# Shaping a minibinder for prefoldin subunit 4

The target is prefoldin subunit 4 from Saccharomycetales: MLPADHKPNPEIEVLWEDQERINTFSKLNSRIRVLKDRLKTHEQEKEYLSDVEMELELLDEDDQVQYKIGEAFIYLSQEEALERLQRDTENVDKQIQEEEQQIGETAQQMTALKGLLYGKFGNAINLEA

The starting binder has 63 residues: EEEISEEEEEIEELDEEQEELFEQFNQMFMDFMENGGEDMSPEEKQKMLLMMIQMNYMILAAQ

Co-folded model of the target and the binder:
Amino acid sequence: MLPADHKPNPEIEVLWEDQERINTFSKLNSRIRVLKDRLKTHEQEKEYLSDVEMELELLDEDDQVQYKIGEAFIYLSQEEALERLQRDTENVDKQIQEEEQQIGETAQQMTALKGLLYGKFGNAINLEA
Amino acid sequence: EEEISEEEEEIEELDEEQEELFEQFNQMFMDFMENGGEDMSPEEKQKMLLMMIQMNYMILAAQ
């Protein structure tokens, strides 16, 4: 019952710019969904790396640790695992930071566009899909 | 060449698919604005344009 119950103000003119705003909003909406999925994946990777770091603190220098490379696990010495852990942690932290920044910027742009479109058209338009 | 490269490529492919739909919707919207609605009042034409915008969004959101 939402948009059909109210008519737009007769003085409101639908312009080309309104169609362009919808295109931009849809692009941002798709992009933020992808970014959020990637962020979740990288956060899980970070948690795994933190678990490995804790395991390394409990081991002696001569012990081996199981380390994930791609989809496979291999055994590494403590020194080799620490070296890979440092690189992988730095890499995943960078990715998380970039994704968080892009999500924030994208969400801000989406909020601004939503405000313009709802401000102009009121309940005659629905962007909650 | 790890997750970073794949993530950028995935977003680029998504943008390309959406741009094809954008071009179709833009063309339909322009054609109607310039050539459509000759038998319509200005109010009827505005309702049709708004309906086209809402339908375009719903199609894009279903992707």

The binder's first helix runs along the target's helical stretch from Trp16 to Arg38. Its second meets the target's Val14, Ile22 and Phe25, and the tail from Phe121 onward. All structures and binding outcomes here are computational estimates, and none has been measured.

Each trial edits the parent sequence, the best binder so far. Edited residues always belong to the binder, and the residues they contact belong to the target.

## Trial 1: Ile4Thr/Ile53Lys

Ile4 has no lasting contact, while Ile53 rests on the target's Asp18 and Ile22. Is this pair good or bad for binding?

Very bad, by prediction: no reliable bound arrangement emerges. Burying a charge beside the target's Ile22 is a plausible cause.

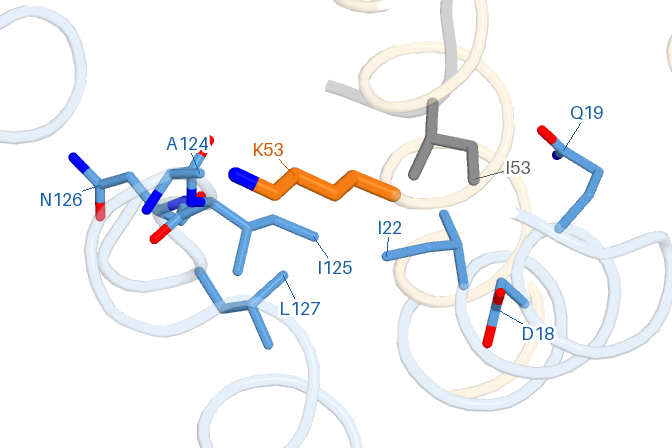
Ile53Lys, overlaid on the parent's pose near Asp18 and Ile22, with the old side chain gray, the new one orange and target residues blue. Each close-up shows one of several predicted models, with close polar atoms joined by dashes; the text counts only contacts that most of the models share.

## Trial 2: Ile11Leu/Tyr57Phe

Ile11 touches the target's Arg38. Tyr57 lies among Ile22, Phe25, Leu127 and Ala129, hydrogen-bonding to Leu127's backbone. Is binding preserved?

Preserved and improved, in the model, so both edits carry forward. Leu11 meets Arg31 and Val34, while Phe57 keeps Phe25, Leu127 and Ala129. The binder's Ala61 gains a backbone hydrogen bond to Arg33. This greasy patch apparently needs no hydroxyl, though either edit could drive the gain.

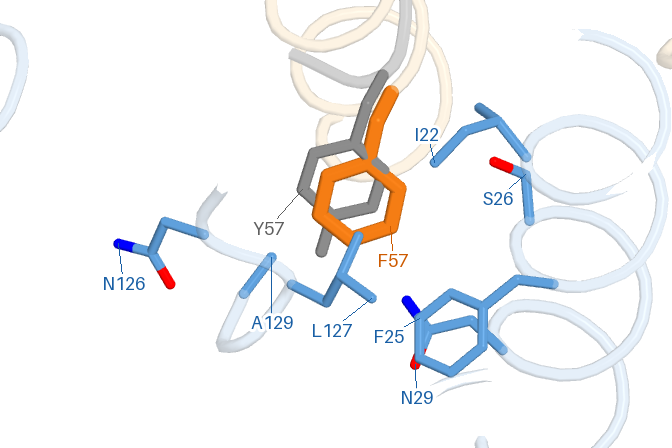
Tyr57Phe beside the target's Phe25, Leu127 and Ala129.

## Trial 3: Glu7Arg/Phe57Leu

Glu7 contacts the target's Arg38 and sits near the like-charged Glu99. Phe57 covers Phe25, Leu127 and Ala129. Does this variant improve on the parent sequence?

No, it is a predicted step backward. Arg7 pairs with Glu99 but approaches Arg38, trading one repulsion for another. Leu57 loses Phe25 and Ala129, and the binder's Gln54 releases Asn126, suggesting that the ring helps hold the target's tail.

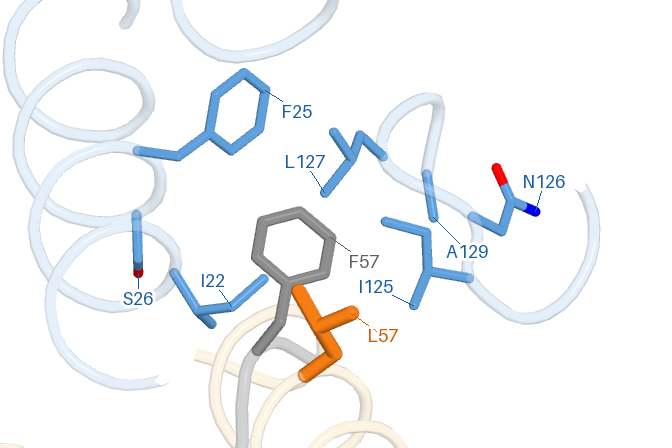
Phe57Leu near the target's Ile22, Phe25 and Leu127.

## Trial 4: Phe22Gln/Glu23Val/Leu50Ile/Met55Glu

Phe22 leans on the target's Asn23 and Lys27, and Leu50 on Phe121 and Ala124. Glu23 and Met55 lack steady partners. What happens to target engagement?

It is predicted to strengthen, and all four edits stay. Gln22 hydrogen-bonds to Asn23's backbone, and Ile50 adds Val14 to its contacts. A polar group on a polar surface and fuller nonpolar packing could both contribute.

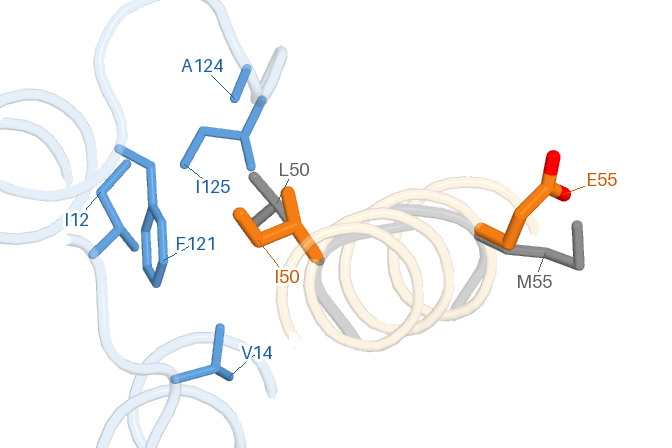
Leu50Ile and Met55Glu, with the target's Val14, Phe121 and Ala124.

## Trial 5: Asp15Glu/Met30Lys/Ile53Leu/Asn56Gln

Asp15 touches the target's Lys27 and forms a salt bridge with Arg31. Met30 meets Trp16, Ile53 meets Asp18 and Ile22, and Asn56 grazes Gln19. Are these edits worth keeping?

Yes, computed binding improves, making this the parent sequence. Glu15 retains the salt bridge, while Lys30 only brushes Trp16. Leu53 additionally reaches Gln19 and Phe121, and the longer Gln56 hydrogen-bonds to Gln19. A closer fit along the second helix may explain the gain.

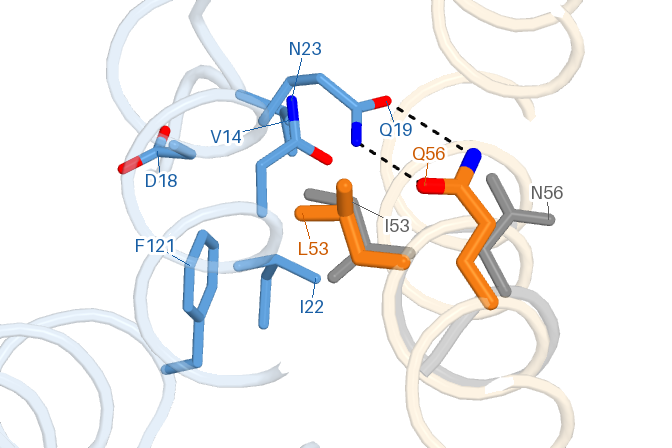
Ile53Leu and Asn56Gln near the target's Gln19, Ile22 and Phe121.

## Trial 6: Leu60Ile/Gln63Leu

Leu60 sits against the target's Ser26, and the terminal Gln63 has no regular partner. Do these edits hurt or help?

Neither, according to the prediction, so the parent stays. Ile60 keeps Ser26 and Leu63 merely skims Arg33, leaving the interface much as it was.

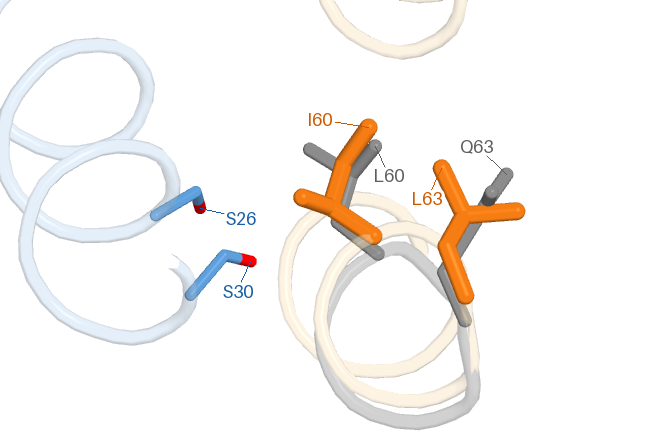
Leu60Ile and Gln63Leu, with the target's Ser26 and Ser30.

## Trial 7: Glu19Ile/Phe29Tyr

Glu19 forms a salt bridge with the target's Lys27, and Phe29 nestles against Val14, Trp16 and Gln19. Good or bad for binding?

Bad, with a large predicted loss. Ile19 loses Lys27. Tyr29 hydrogen-bonds to Val14's backbone but leaves Trp16. The new bond seems poor compensation for the lost charge pair and aromatic contact.

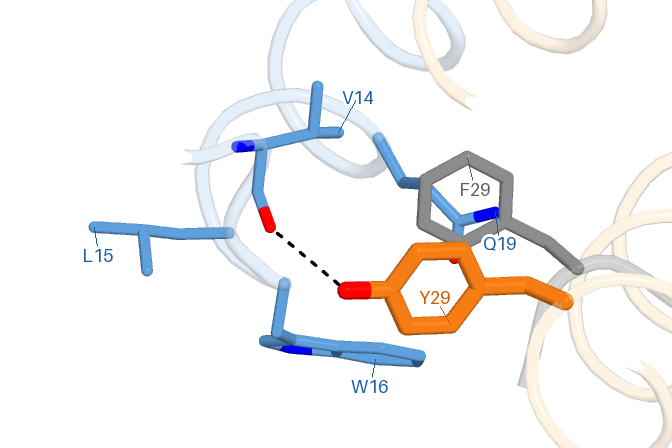
Phe29Tyr beside the target's Val14, Trp16 and Gln19.

## Trial 8: Leu11Asn/Leu14Ile/Gln22Tyr/Asn26Phe

Leu11 contacts the target's Arg31 and Val34, while Leu14 brushes Ser30 and Val34. Gln22 and Asn26 hydrogen-bond to Asn23 and touch Lys27 and Trp16, respectively. Does binding survive?

It is sharply reduced in the model. Asn11 and Ile14 make little or no contact. Tyr22 and Phe26 still touch the target, but their hydrogen bonds to Asn23 are gone, which may be the main cost.

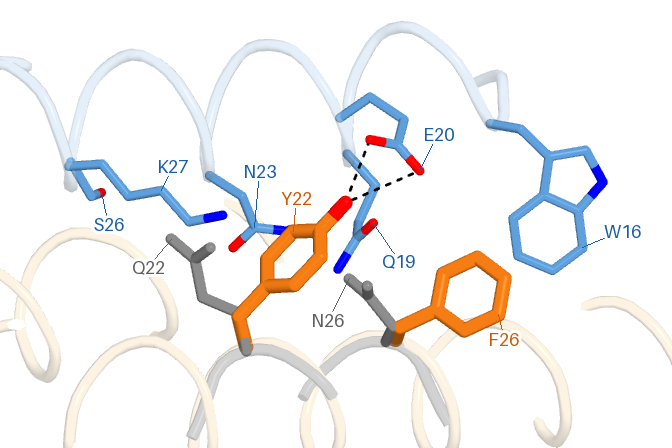
Gln22Tyr and Asn26Phe around the target's Trp16, Asn23 and Lys27.

## Trial 9: Glu15Trp/Ile50Ala/Leu53Phe/Leu60Tyr

Glu15 pairs with the target's Arg31, and Leu60 touches Ser26. Ile50 and Leu53 fill the region around Val14, Ile22 and Phe121. Is this an improvement?

No, predicted binding falls far behind. Trp15 lies against Lys27 and Arg31 without a salt bridge, and the small Ala50 loses Val14. Phe53 keeps its neighbors, and Tyr60 adds a hydrogen bond to Asn23. Added bulk apparently cannot make up for the losses.

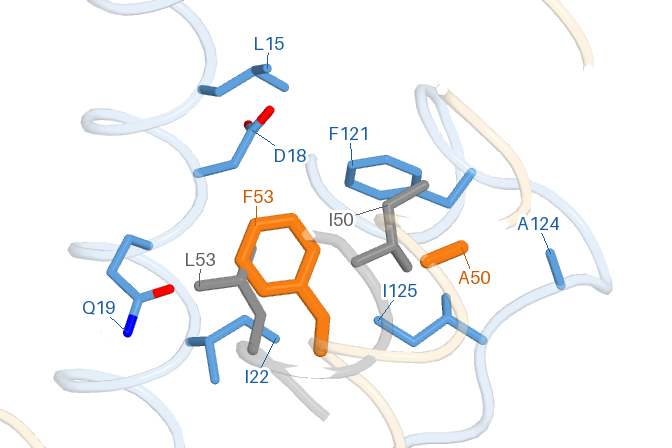
Leu53Phe and Ile50Ala near the target's Ile22, Phe121 and Ala124.

## Trial 10: Glu7Ile/Glu10Tyr/Leu11Phe/Ala61Val

Glu7 hydrogen-bonds to the target's Arg38 and His42, and Glu10 pairs with Arg38. Leu11 touches Arg31 and Val34, while Ala61's backbone bonds to Arg33. How does engagement respond?

It is expected to weaken greatly. Tyr10 reaches Val34, Phe11 adds Leu35, and Val61 adds Ser26 and Asn29, but Ile7 and Tyr10 make no polar contacts. Removing both acids from this basic patch may outweigh the extra packing.

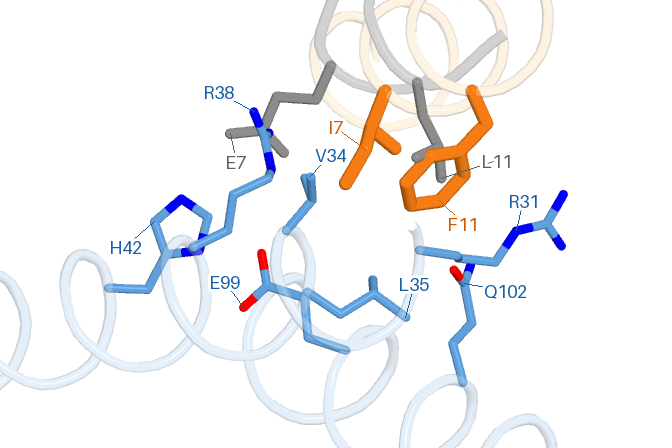
Leu11Phe and Glu7Ile near the target's Val34, Arg38 and His42.

## Trial 11: Glu10Asp/Gln46Arg/Lys47Val/Phe57Leu

Glu10 pairs with the target's Arg38, Gln46 hydrogen-bonds to Val14's backbone, and Lys47 has no steady partner. Phe57 spans Phe25, Ser26, Asn29, Leu127 and Ala129. Is this set worth adopting?

No, modelled binding declines. Asp10 loses Arg38, and Arg46 trades its hydrogen bond for contact with Ile12. Leu57 picks up Ile22 but gives up Ser26, Asn29 and Ala129, again suggesting that the broader ring fits better.

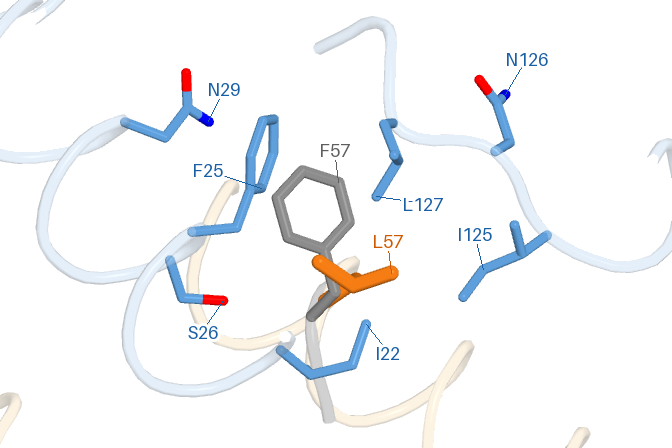
Phe57Leu among the target's Ile22, Phe25 and Leu127.

## Trial 12: Glu10Leu/Lys47Arg

Glu10 makes a salt bridge with the target's Arg38, while Lys47 holds nothing consistently. Does the pair hurt or help?

Neither, as computed, and the parent remains. Leu10 and Arg47 both lack lasting contacts. This salt bridge therefore looks dispensable, perhaps because the binder's Glu7 also engages Arg38.

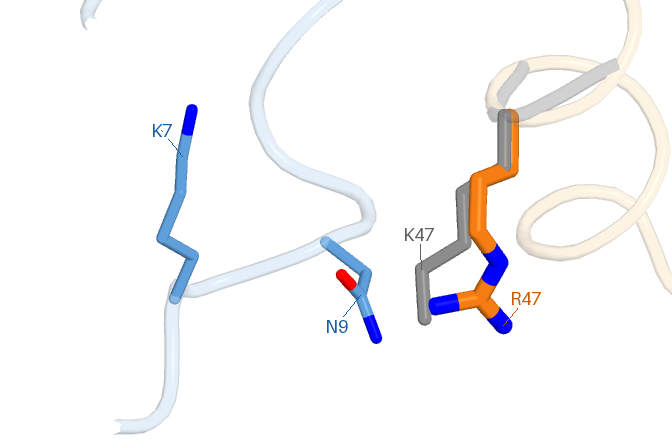
Lys47Arg with the target's Lys7 and Asn9.

## Trial 13: Phe29Leu/Ile50Glu

Phe29 contacts the target's Val14, Trp16 and Gln19, and Ile50 contacts Val14, Phe121 and Ala124. Good or bad for binding?

Very bad in the prediction, which finds no convincing pose. Shrinking one hydrophobic anchor while charging another probably undermines the packing around the target's Val14.

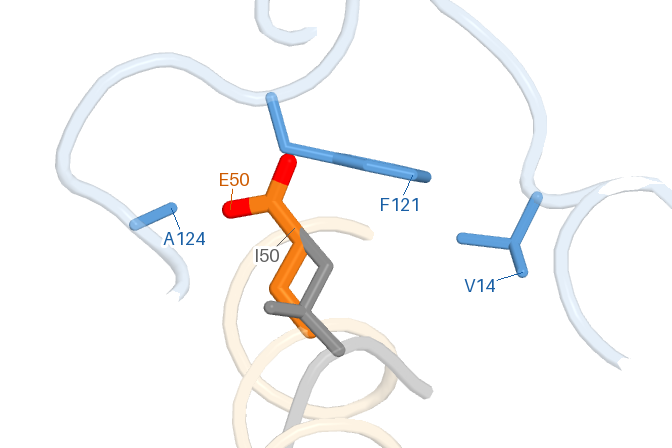
Ile50Glu beside the target's Val14, Phe121 and Ala124.

## Trial 14: Leu11Lys/Gln18Met/Gln56Asn/Leu60Ala

Leu11 meets the target's Arg31 and Val34, and Leu60 meets Ser26. Gln18 hydrogen-bonds to Ser30, and Gln56 to Gln19. Is binding preserved?

Yes, it is essentially unchanged in the model, and the parent stays. Lys11 loses its contacts and Ala60 scarcely reaches Ser26, but Met18 settles on Ser26 and Asn56 keeps Gln19. These positions seem forgiving, although gains and losses could be cancelling.

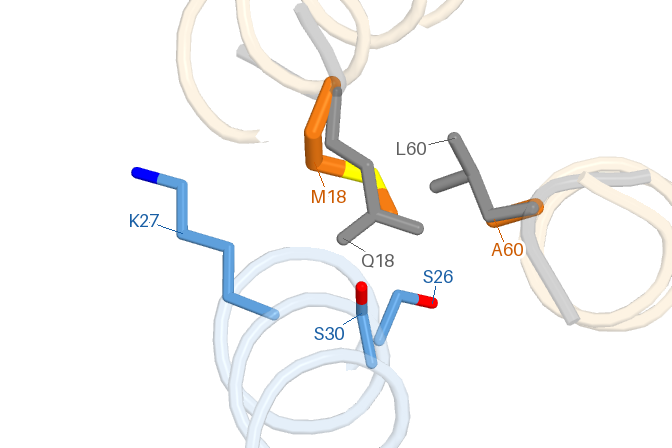
Gln18Met and Leu60Ala near the target's Ser26 and Ser30.

## Trial 15: Glu8Val/Lys47Arg/Leu53Asn/Ala61Asp

Glu8 grazes the target's Arg38, and Lys47 has no fixed partner. Leu53 sits among Asp18, Gln19, Ile22 and Phe121, and Ala61's backbone bonds to Arg33. Does this beat the parent sequence?

No, it is a major predicted setback, and the binder shifts position. Asn53 hydrogen-bonds to Gln19 but loses Asp18 and Phe121, while Asp61 loses Arg33. A polar side chain probably suits the pocket at position 53 poorly.

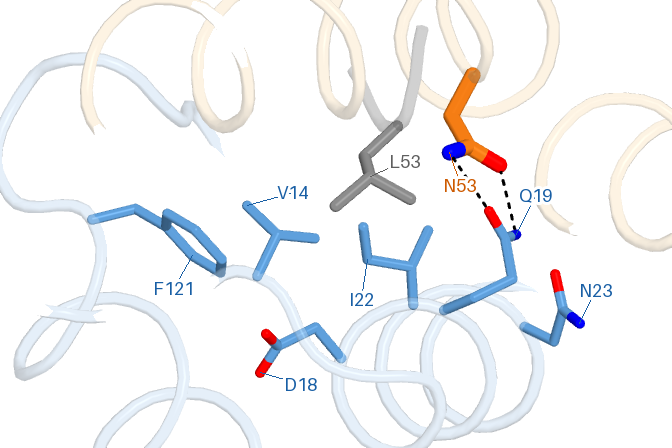
Leu53Asn near the target's Gln19, Ile22 and Phe121.

## Trial 16: Gln22Glu/Leu53Glu

Gln22 hydrogen-bonds to the backbone of the target's Asn23, and Leu53 occupies the pocket lined by Asp18, Ile22 and Phe121. What follows for engagement?

Far weaker engagement is predicted, with no dependable pose. Glu53 would bury a charge beside the acidic Asp18, and Glu22 lacks glutamine's hydrogen-bond donor. Either could contribute.

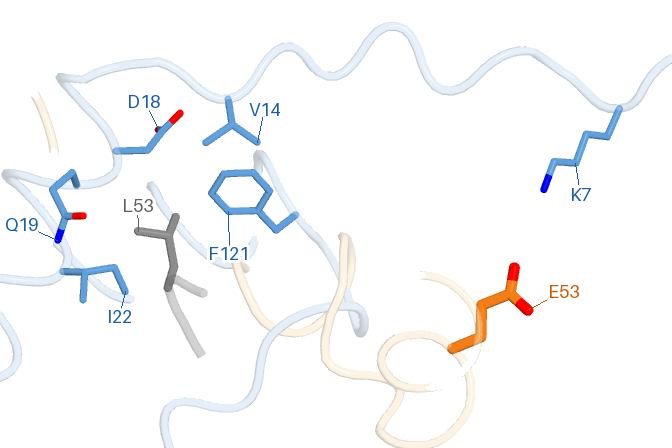
Leu53Glu, overlaid on the parent's pose near the target's Asp18, Ile22 and Phe121.

## Trial 17: Glu19Arg/Phe29His

Glu19 pairs with the target's Lys27, and Phe29 rests on Val14, Trp16 and Gln19. Would these edits be worth keeping?

No, computed binding drops steeply. Arg19 loses Lys27, as expected for like charges. His29 hydrogen-bonds to Gln19 but abandons Val14 and Trp16. As in trial 7, the two losses cannot be separated.

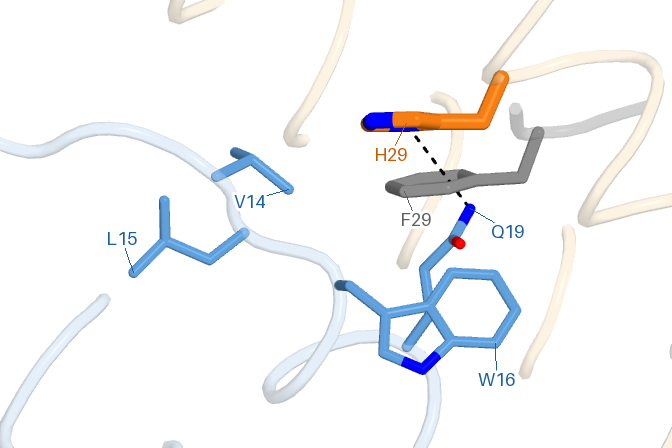
Phe29His with the target's Val14, Trp16 and Gln19.

## What this target wants

The best design combines the edits of trials 2, 4 and 5, and is predicted to bind far better than the start: EEEISEEEEELEELEEEQEELQVQFNQMFKDFMENGGEDMSPEEKQKMLIMMLQEQFMILAAQ

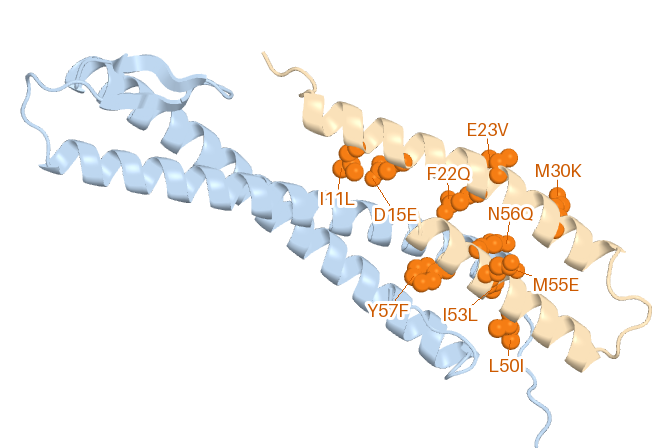
The final complex, with the target pale blue, the binder pale orange and side chains changed from the start as orange spheres.

The predictions favor a hydrophobic core on the binder: Phe29 against the target's Val14 and Trp16, Ile50 and Leu53 against Phe121 and its neighbors, and Phe57 between Phe25 and Leu127. Around that core, they favor the binder's Gln22 and Asn26 bonding to Asn23, and a side-chain amide at 56 for Gln19. The acids Glu7, Glu15 and Glu19 suit the target's Arg38, Arg31 and Lys27. Binder positions 10, 47, 60 and 63 look more permissive.

The predictions argue against charged or polar residues at 50 and 53, replacing either phenylalanine anchor, and trading the favored polar contacts for bulk. Since every trial combines edits, these preferences for individual positions remain inferences.